Biochemist: One glutamate stands out at this site, ending a helix just before a proline-rich loop. It belongs to an ArsR-family DNA-binding transcriptional regulator from Rhodobacterales, and the binder is an antibody Fv.

Target: MENSYTDLDPVFRSLADPTRRAVVQRLGRGDATISELAEPFPISLPTFLKHIASLEAAGLIETIKVGRVRTCSLRPETLGAAERWFEAQRELWRGRYARLDDLLEDMQTKEDRRT

Starting Fv: VH: DVQLQESGPSLVKPSQTLSLTCSVTGDSIANYGWSWIRKFPGNRLEYMGYVDLEGDSGYNPSLKSRISITRDTSKNQYYLDLNSVTTEDTATYYCANGGLQYWGQGTLVTVSA VL: DIVLTQSPATLSVTPGNSVSLSCRASQSILDALHWYQQKSHESPRLLIKAASERYSGIPSRFSGSGSGTDFTLSINSVETEDFGMYFCQQKYSEIFTFGGGTKLEIK

Co-folded model of the target and the binder:
Amino acid sequence: MENSYTDLDPVFRSLADPTRRAVVQRLGRGDATISELAEPFPISLPTFLKHIASLEAAGLIETIKVGRVRTCSLRPETLGAAERWFEAQRELWRGRYARLDDLLEDMQTKEDRRT
Amino acid sequence: DVQLQESGPSLVKPSQTLSLTCSVTGDSIANYGWSWIRKFPGNRLEYMGYVDLEGDSGYNPSLKSRISITRDTSKNQYYLDLNSVTTEDTATYYCANGGLQYWGQGTLVTVSA
Amino acid sequence: DIVLTQSPATLSVTPGNSVSLSCRASQSILDALHWYQQKSHESPRLLIKAASERYSGIPSRFSGSGSGTDFTLSINSVETEDFGMYFCQQKYSEIFTFGGGTKLEIK
Repeated sequence: MENSYTDLDPVFRSLADPTRRAVVQRLGRGDATISELAEPFPISLPTFLKHIASLEAAGLIETIKVGRVRTCSLRPETLGAAERWFEAQRELWRGRYARLDDLLEDMQTKEDRRT
Repeated sequence: DVQLQESGPSLVKPSQTLSLTCSVTGDSIANYGWSWIRKFPGNRLEYMGYVDLEGDSGYNPSLKSRISITRDTSKNQYYLDLNSVTTEDTATYYCANGGLQYWGQGTLVTVSA
Repeated sequence: DIVLTQSPATLSVTPGNSVSLSCRASQSILDALHWYQQKSHESPRLLIKAASERYSGIPSRFSGSGSGTDFTLSINSVETEDFGMYFCQQKYSEIFTFGGGTKLEIK
């Protein structure tokens, strides 16, 4: 009941942006510096840093300063929490289809007996 | 590896529209942003503008009434249209990725009567 | 507009010696400053990003320093392949701008 689970609201809010999703996707292939992550986008540094701050505040990434360079990496538990939420929704949906199939079969069987 | 290649006319008459194509290979253009840059005689570089991963564009204010940058994700190409050109638009035109990390080889466009 | 002023306009150097190229911004741009090299008939080549981060494959004789408004590209022990144009470029504002360039030539 208490706070052992990742709060998903900030995760979904942060991922509702295509630039931030692209950053997460890139970090899935390995750690990167802020400048490396920014390279494919025509986005100013201040605007890009706001994206990084949003991802970090949502717990999706962490940053570590090594020497003069700030390196970003995924936090796999946070992304996994969102993945588990989607899987739980799919499980509920599969259960509904299995019940519906059973109901339709029962209805067909009852109709066949009523002659 | 991403590769970029400019194509289009090498000669355009004043008052016409300069239209260039950048063909991108090695990745989908839908996932990233893309830029146009030009170099004038005398080695001055000018950033012209971009199209971002959402298909929205931003332009250098000095060009904003004459410039259009668009993309076609099904062809993996993006485009530069520069209207009402003058001889001052003579330059080598480059396409590049959004952060100017990868550049095409450039194409010289001369504007003359 | 953020104006980038590069100096000197031309720099003559004997191979083996070291040089420094200056780029000054009209306002603070933090470390959002990149350095490019362009040789004759070639496209610009990214050398240094974020003022001091050497791009992949760039020789260690190239280094960048500075923040705010004053930036320096240093080339230790210049080689004959290093001659050409050098540009700084800011990525702080929505529309990027370039400096006027420094020509590095053989003395």

Structural biologist: That is Glu39. Numbering runs sequentially along each chain; H: and L: mark the antibody's heavy and light chains, and target residues have no prefix. Every structure and outcome here is a computed prediction, with nothing measured experimentally.

Biochemist: What does H:Gly98Ala do, in CDR-H3?

Structural biologist: It underperforms the starting design, our incumbent, in silico. Glycine only grazes Glu39 through Pro42, while alanine presses against Phe41 and Pro42. H:Asp52 gains contact with Pro42, but H:Leu53 leaves Pro18 and L:Lys91 loses its hydrogen bond to Ala38's backbone. Even a methyl group seems to shift the fit.

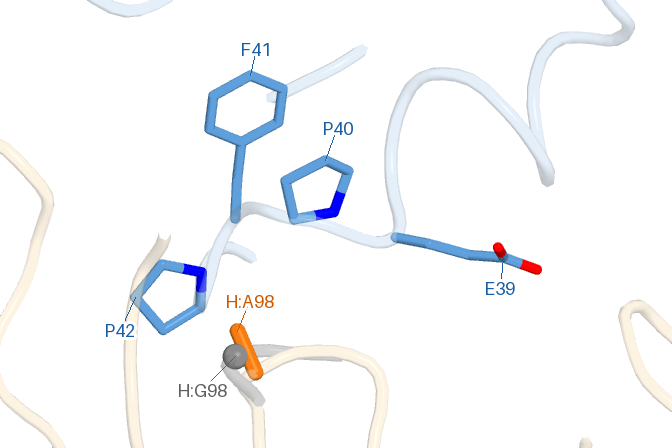
H:Gly98Ala beside Glu39 through Pro42, with the old side chain gray, the new one orange and target residues blue. Each close-up shows one of several predicted models, with close polar atoms joined by dashes; the description keeps to bonds found in a majority of the models.

Biochemist: And H:Tyr50Asp/L:Tyr92Trp, in CDR-H2 and CDR-L3?

Structural biologist: Predicted binding is weaker. The new residues still meet Pro42 and Pro46 respectively, while L:Lys91's bond to Ala38 disappears. Aspartate is probably a poorer partner for proline than an aromatic ring is, but either substitution could be responsible.

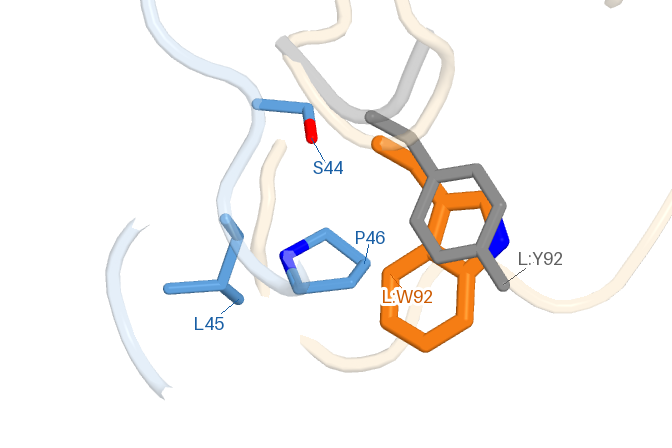
L:Tyr92Trp with Ser44, Leu45 and Pro46.

Biochemist: What about H:Gly33Phe/L:Glu53Ala, in CDR-H1 and CDR-L2?

Structural biologist: The pair underperforms badly in silico, leaving no reliable binding pose. In the incumbent, H:Gly33 hydrogen-bonds to Pro40, backbone to backbone, and L:Glu53 bonds to Thr33 and Ser35. Phenylalanine may crowd the first contact, and alanine lacks the carboxylate for the others.

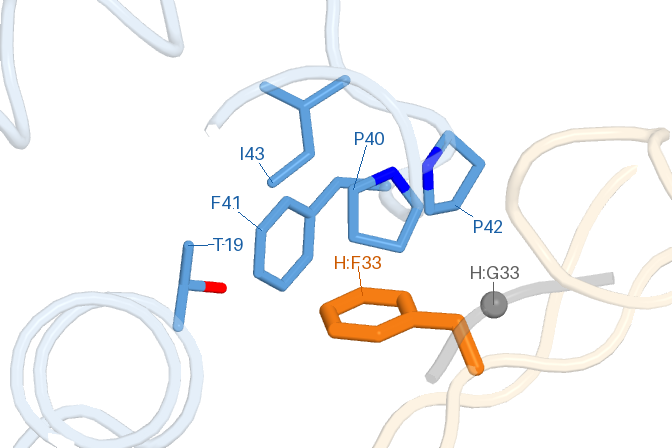
H:Gly33Phe with Thr19 and Pro40 through Ile43.

Biochemist: How does H:Gly98Tyr/L:Tyr55Trp fare?

Structural biologist: It is predicted to weaken binding sharply, and the complex becomes uncertain. H:Gly98 skims the target loop, and L:Tyr55, in CDR-L2, only brushes Glu39. Both grow, so crowding is plausible, though this step cannot say where.

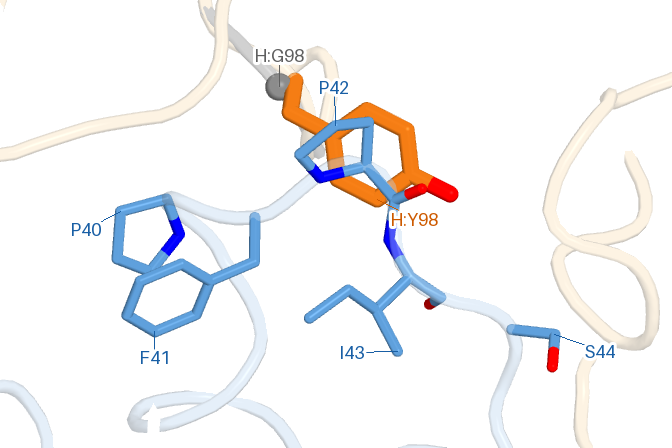
H:Gly98Tyr overlaid on the incumbent's pose, with Pro40 through Ser44.

Biochemist: And L:Tyr92Leu by itself?

Structural biologist: Predicted binding is much weaker, with no trustworthy pose. Tyrosine rests against Pro46, and aromatic faces pair well with proline rings. Leucine is hydrophobic but branched, so I infer that the flat surface matters.

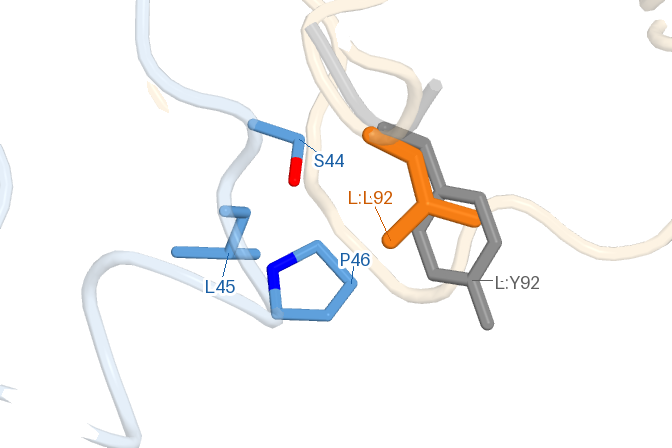
L:Tyr92Leu overlaid on the incumbent's pose, with Ser44, Leu45 and Pro46.

Biochemist: What happens with H:Gly33Leu?

Structural biologist: It underperforms by a wide margin in silico, and its placement is unclear. Here the position changes alone. As with phenylalanine, a bulky side chain probably prevents the close approach that glycine's backbone bond to Pro40 requires.

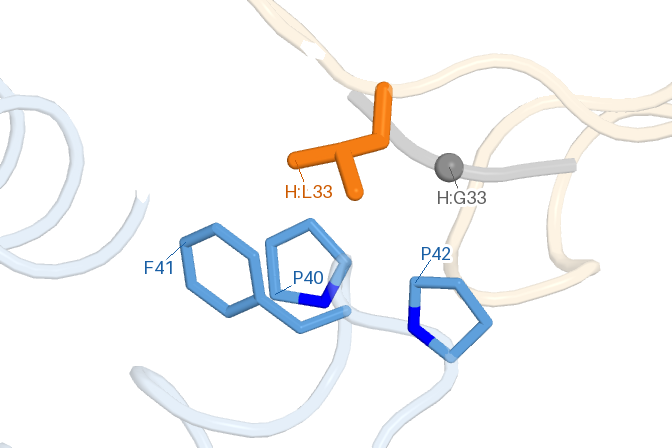
H:Gly33Leu with Pro40, Phe41 and Pro42.

Biochemist: Take H:Tyr32Ile/L:Lys49Tyr, in CDR-H1 and the light framework.

Structural biologist: That is predicted to weaken binding greatly, and no dependable pose emerges. H:Tyr32 lies against Pro40, and L:Lys49 forms a salt bridge with Glu39, which a neutral tyrosine cannot replace. The lost charge is a reasonable suspect, but it is not isolated.

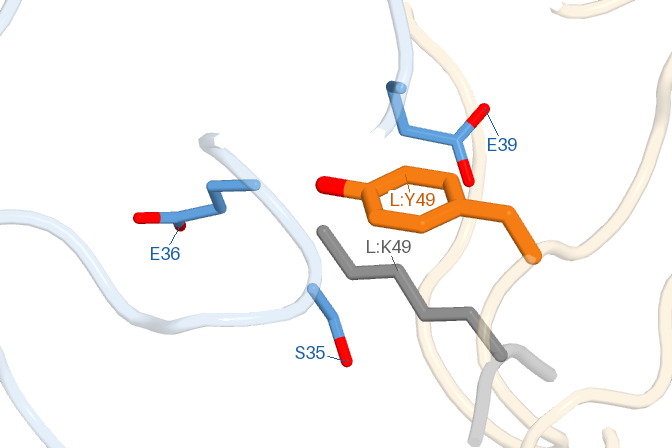
L:Lys49Tyr with Ser35, Glu36 and Glu39.

Biochemist: What does H:Gly99Asn bring to CDR-H3?

Structural biologist: Much weaker predicted binding, without a credible pose. The glycine's backbone hydrogen-bonds to that of Glu39. Asparagine may not fit there, or may disfavor the loop shape that glycine allows.

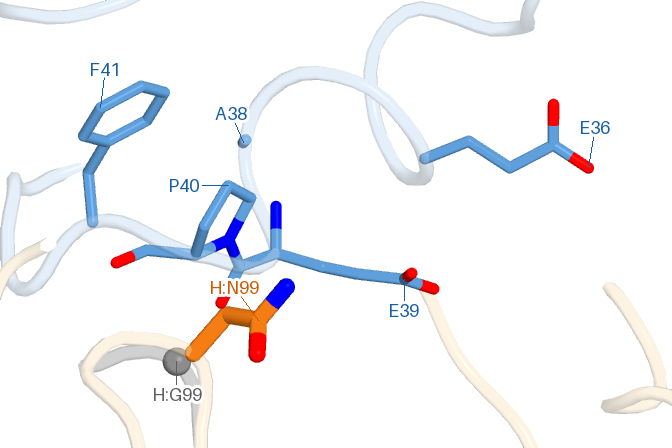
H:Gly99Asn overlaid on the incumbent's pose, with Glu36 and Ala38 through Phe41.

Biochemist: And L:Ile29Leu, in CDR-L1?

Structural biologist: Predicted binding is essentially unchanged, so the incumbent stays. Neither isomer keeps in touch with the target. L:Lys91's bond to Ala38 drops out again, which suggests that losing it does not explain the earlier setbacks by itself.

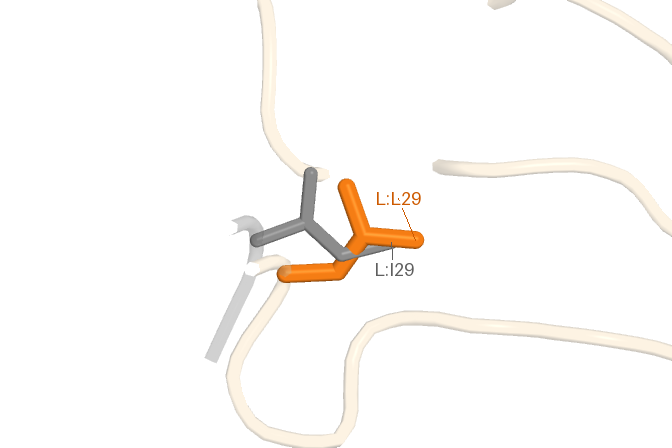
L:Ile29Leu, with no target residue close enough to draw.

Biochemist: What about its neighbor, L:Leu30Asp?

Structural biologist: It outperforms in silico and becomes the incumbent. Neither residue makes a lasting target contact. Elsewhere, H:Asn97 gains a hydrogen bond to Glu39's backbone, and L:Lys91 loses the one to Ala38. The effect appears indirect, and the contacts do not really explain it.

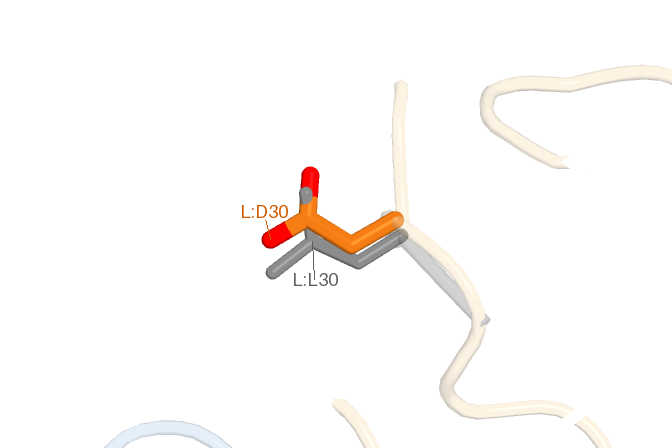
L:Leu30Asp, with no target residue near enough to show.

Biochemist: On that background, how is L:Tyr55Trp alone?

Structural biologist: Predicted binding is far weaker. Where tyrosine brushes Glu39, tryptophan presses on it, and H:Gln101 loses its hydrogen bond to that glutamate. L:Glu53 also loses contact with Val69. The larger ring seems to disturb Glu39's polar surroundings, and may have contributed to the earlier pairing's decline.

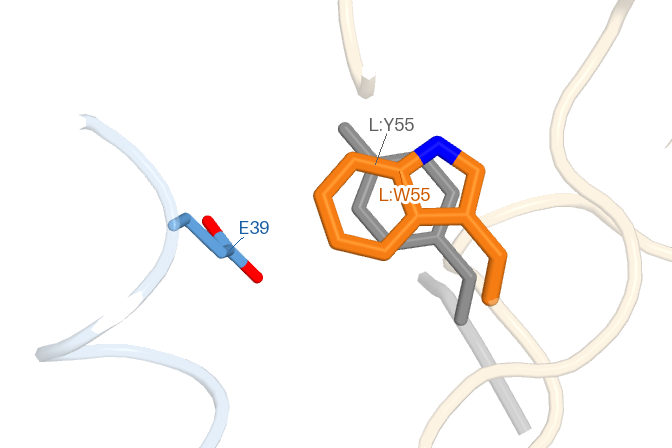
L:Tyr55Trp with Glu39.

Biochemist: What comes of L:Lys91Arg, in CDR-L3?

Structural biologist: It is predicted to strengthen binding, and joins L:Leu30Asp in the incumbent. Lysine has a backbone-to-backbone bond with Leu45. Arginine keeps it, leans on Ala38, and hydrogen-bonds to the backbones of Ala38, Phe41 and Ile43. Its broad guanidinium group can span several carbonyl oxygens, which probably suits this spot where the helix ends and the loop turns.

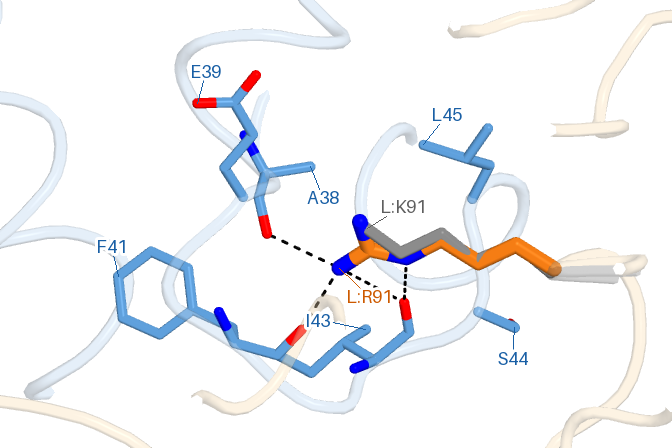
L:Lys91Arg with Ala38, Glu39, Phe41 and Ile43 through Leu45.

Biochemist: And H:Leu53Gly/L:Tyr55Phe?

Structural biologist: The combination underperforms in silico. Glycine gives up leucine's contact between CDR-H2 and Pro18, while phenylalanine grazes Glu39 as tyrosine does. The lost hydrophobic contact is the visible explanation, though the missing hydroxyl could also matter.

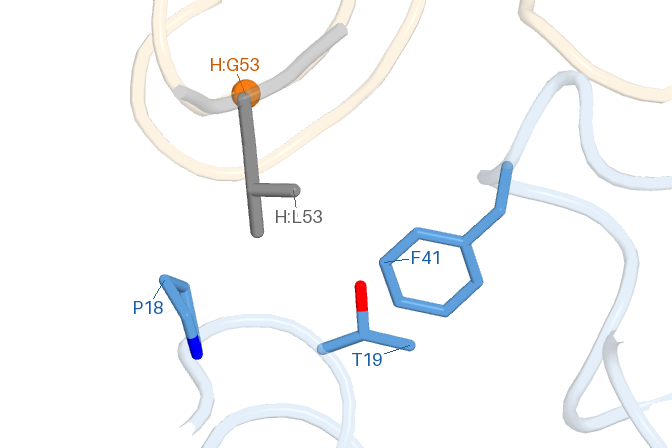
H:Leu53Gly with Pro18, Thr19 and Phe41.

Biochemist: How does H:Gly98Ser compare?

Structural biologist: It is predicted to weaken binding substantially. Unlike glycine, serine hydrogen-bonds to the backbones of Glu39, Pro40 and Phe41, and nestles against Phe41 and Pro42. H:Asp52 also reaches Pro42. But H:Leu53 trades Pro18 for Phe41, H:Gly99 loses a backbone bond to Phe41, and L:Lys49 no longer lies against Glu39. With alanine and tyrosine, this suggests there is no room for a side chain here, whatever bonds it offers.

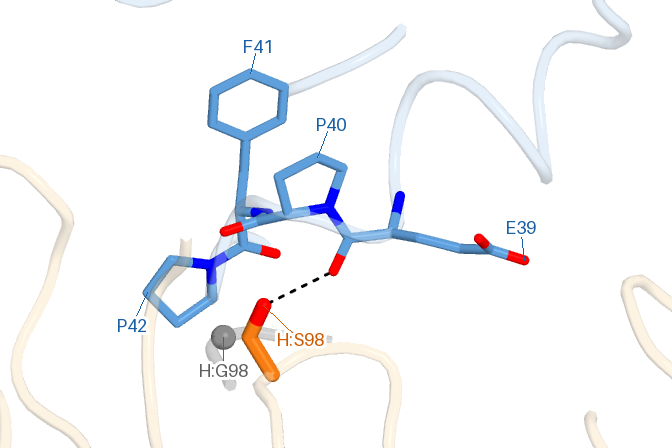
H:Gly98Ser with Glu39 through Pro42.

Biochemist: What about L:Glu94Asp, in CDR-L3?

Structural biologist: It performs about level in silico and is not kept. Glutamate skims Ser44, and aspartate skims Ser44 and Thr47. H:Gly99's bond to Phe41 disappears without evident cost. Either acid seems acceptable at this edge.

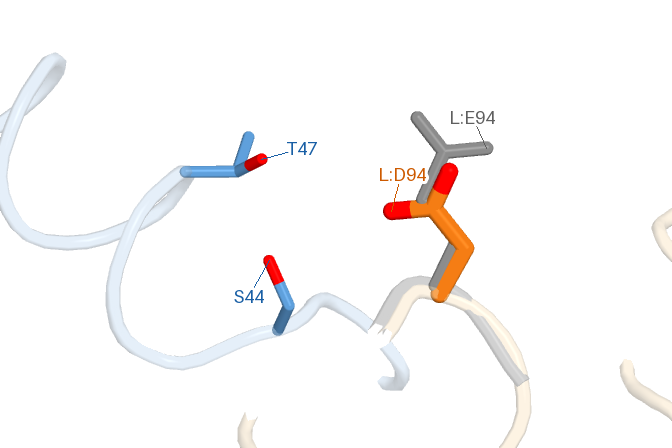
L:Glu94Asp with Ser44 and Thr47.

Biochemist: And L:Asp31Gly/L:Tyr92Phe?

Structural biologist: Predicted binding hardly moves, and the incumbent stands. CDR-L1 loses a glancing contact with Arg68, while phenylalanine takes over tyrosine's place on Pro46. Unless the substitutions offset each other, the ring matters more than its hydroxyl, in keeping with the leucine result.

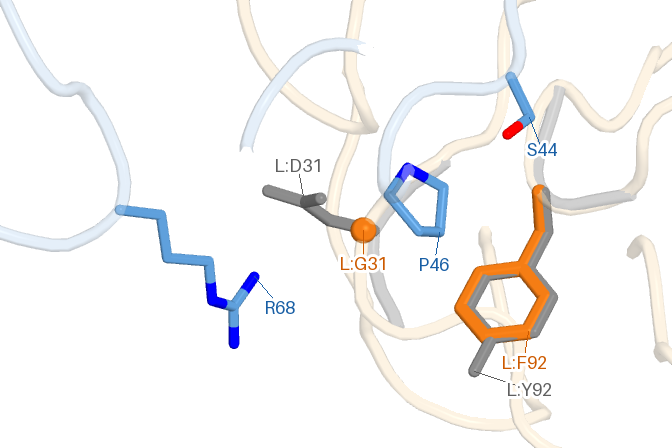
L:Asp31Gly/L:Tyr92Phe with Ser44, Pro46 and Arg68.

Biochemist: What does H:Tyr32Gly/L:Tyr55His do?

Structural biologist: Predicted binding is stronger, and both enter the incumbent. Glycine retains only a trace of tyrosine's contact with Pro40, and histidine brushes Glu39 much as before. L:Glu53 comes close to the like-charged Glu36, normally unfavorable. These contacts do not explain the gain. Smaller side chains might ease the fit, but neither substitution can be credited separately.

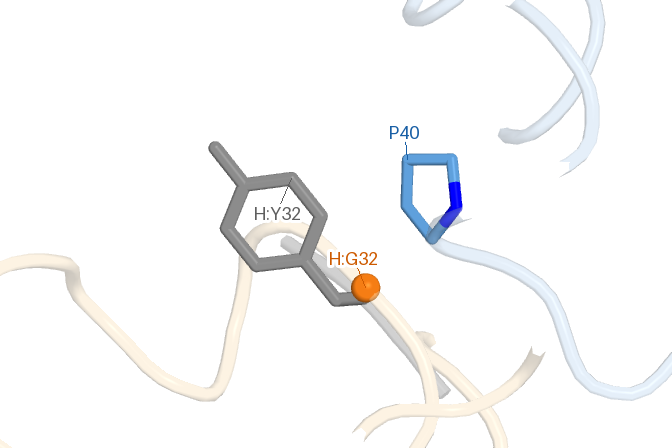
H:Tyr32Gly with Pro40.

Biochemist: Which design is best overall?

Structural biologist: The one carrying H:Tyr32Gly/L:Leu30Asp/L:Tyr55His/L:Lys91Arg. It far outperforms the start in silico, and its interface is confidently predicted.

Final Fv: VH: DVQLQESGPSLVKPSQTLSLTCSVTGDSIANGGWSWIRKFPGNRLEYMGYVDLEGDSGYNPSLKSRISITRDTSKNQYYLDLNSVTTEDTATYYCANGGLQYWGQGTLVTVSA VL: DIVLTQSPATLSVTPGNSVSLSCRASQSIDDALHWYQQKSHESPRLLIKAASERHSGIPSRFSGSGSGTDFTLSINSVETEDFGMYFCQQRYSEIFTFGGGTKLEIK

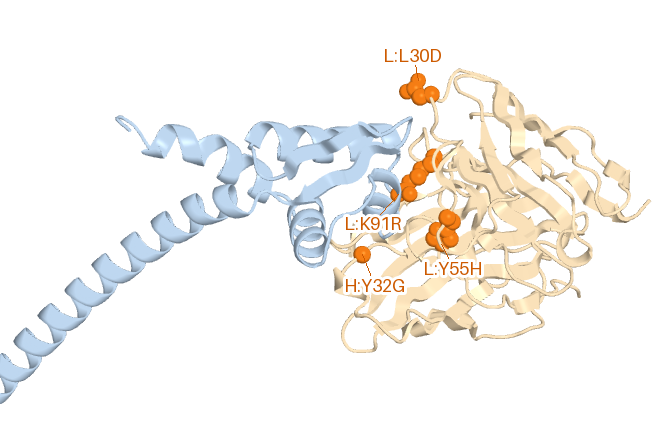
The whole final complex, with the target pale blue, the binder pale orange and side chains that differ from the start as orange spheres.

Biochemist: So what does this target want from a binder?

Structural biologist: The predictions favor a close fit to the stretch from Ala38 to Pro46, including its backbone. Arginine at L:91 supplies hydrogen bonds there, and glycines at H:33, H:98 and H:99 appear to allow the approach. Glu39 is held by a salt bridge from L:Lys49 and hydrogen bonds from H:Gln101, H:Asn97 and H:Gly99.

The prolines take nonpolar surfaces: an aromatic ring at L:92 for Pro46, H:Tyr50 and L:Phe96 for Pro42, and H:Leu53 for Pro18. L:Glu53 bonds to Thr33 and Ser35. Several of these roles rest only on modelled contacts or paired substitutions.

The predictions argue against side chains on those glycines, tryptophan at L:55 and leucine at L:92. New contacts tend to be a poor bargain when they displace the surrounding ones.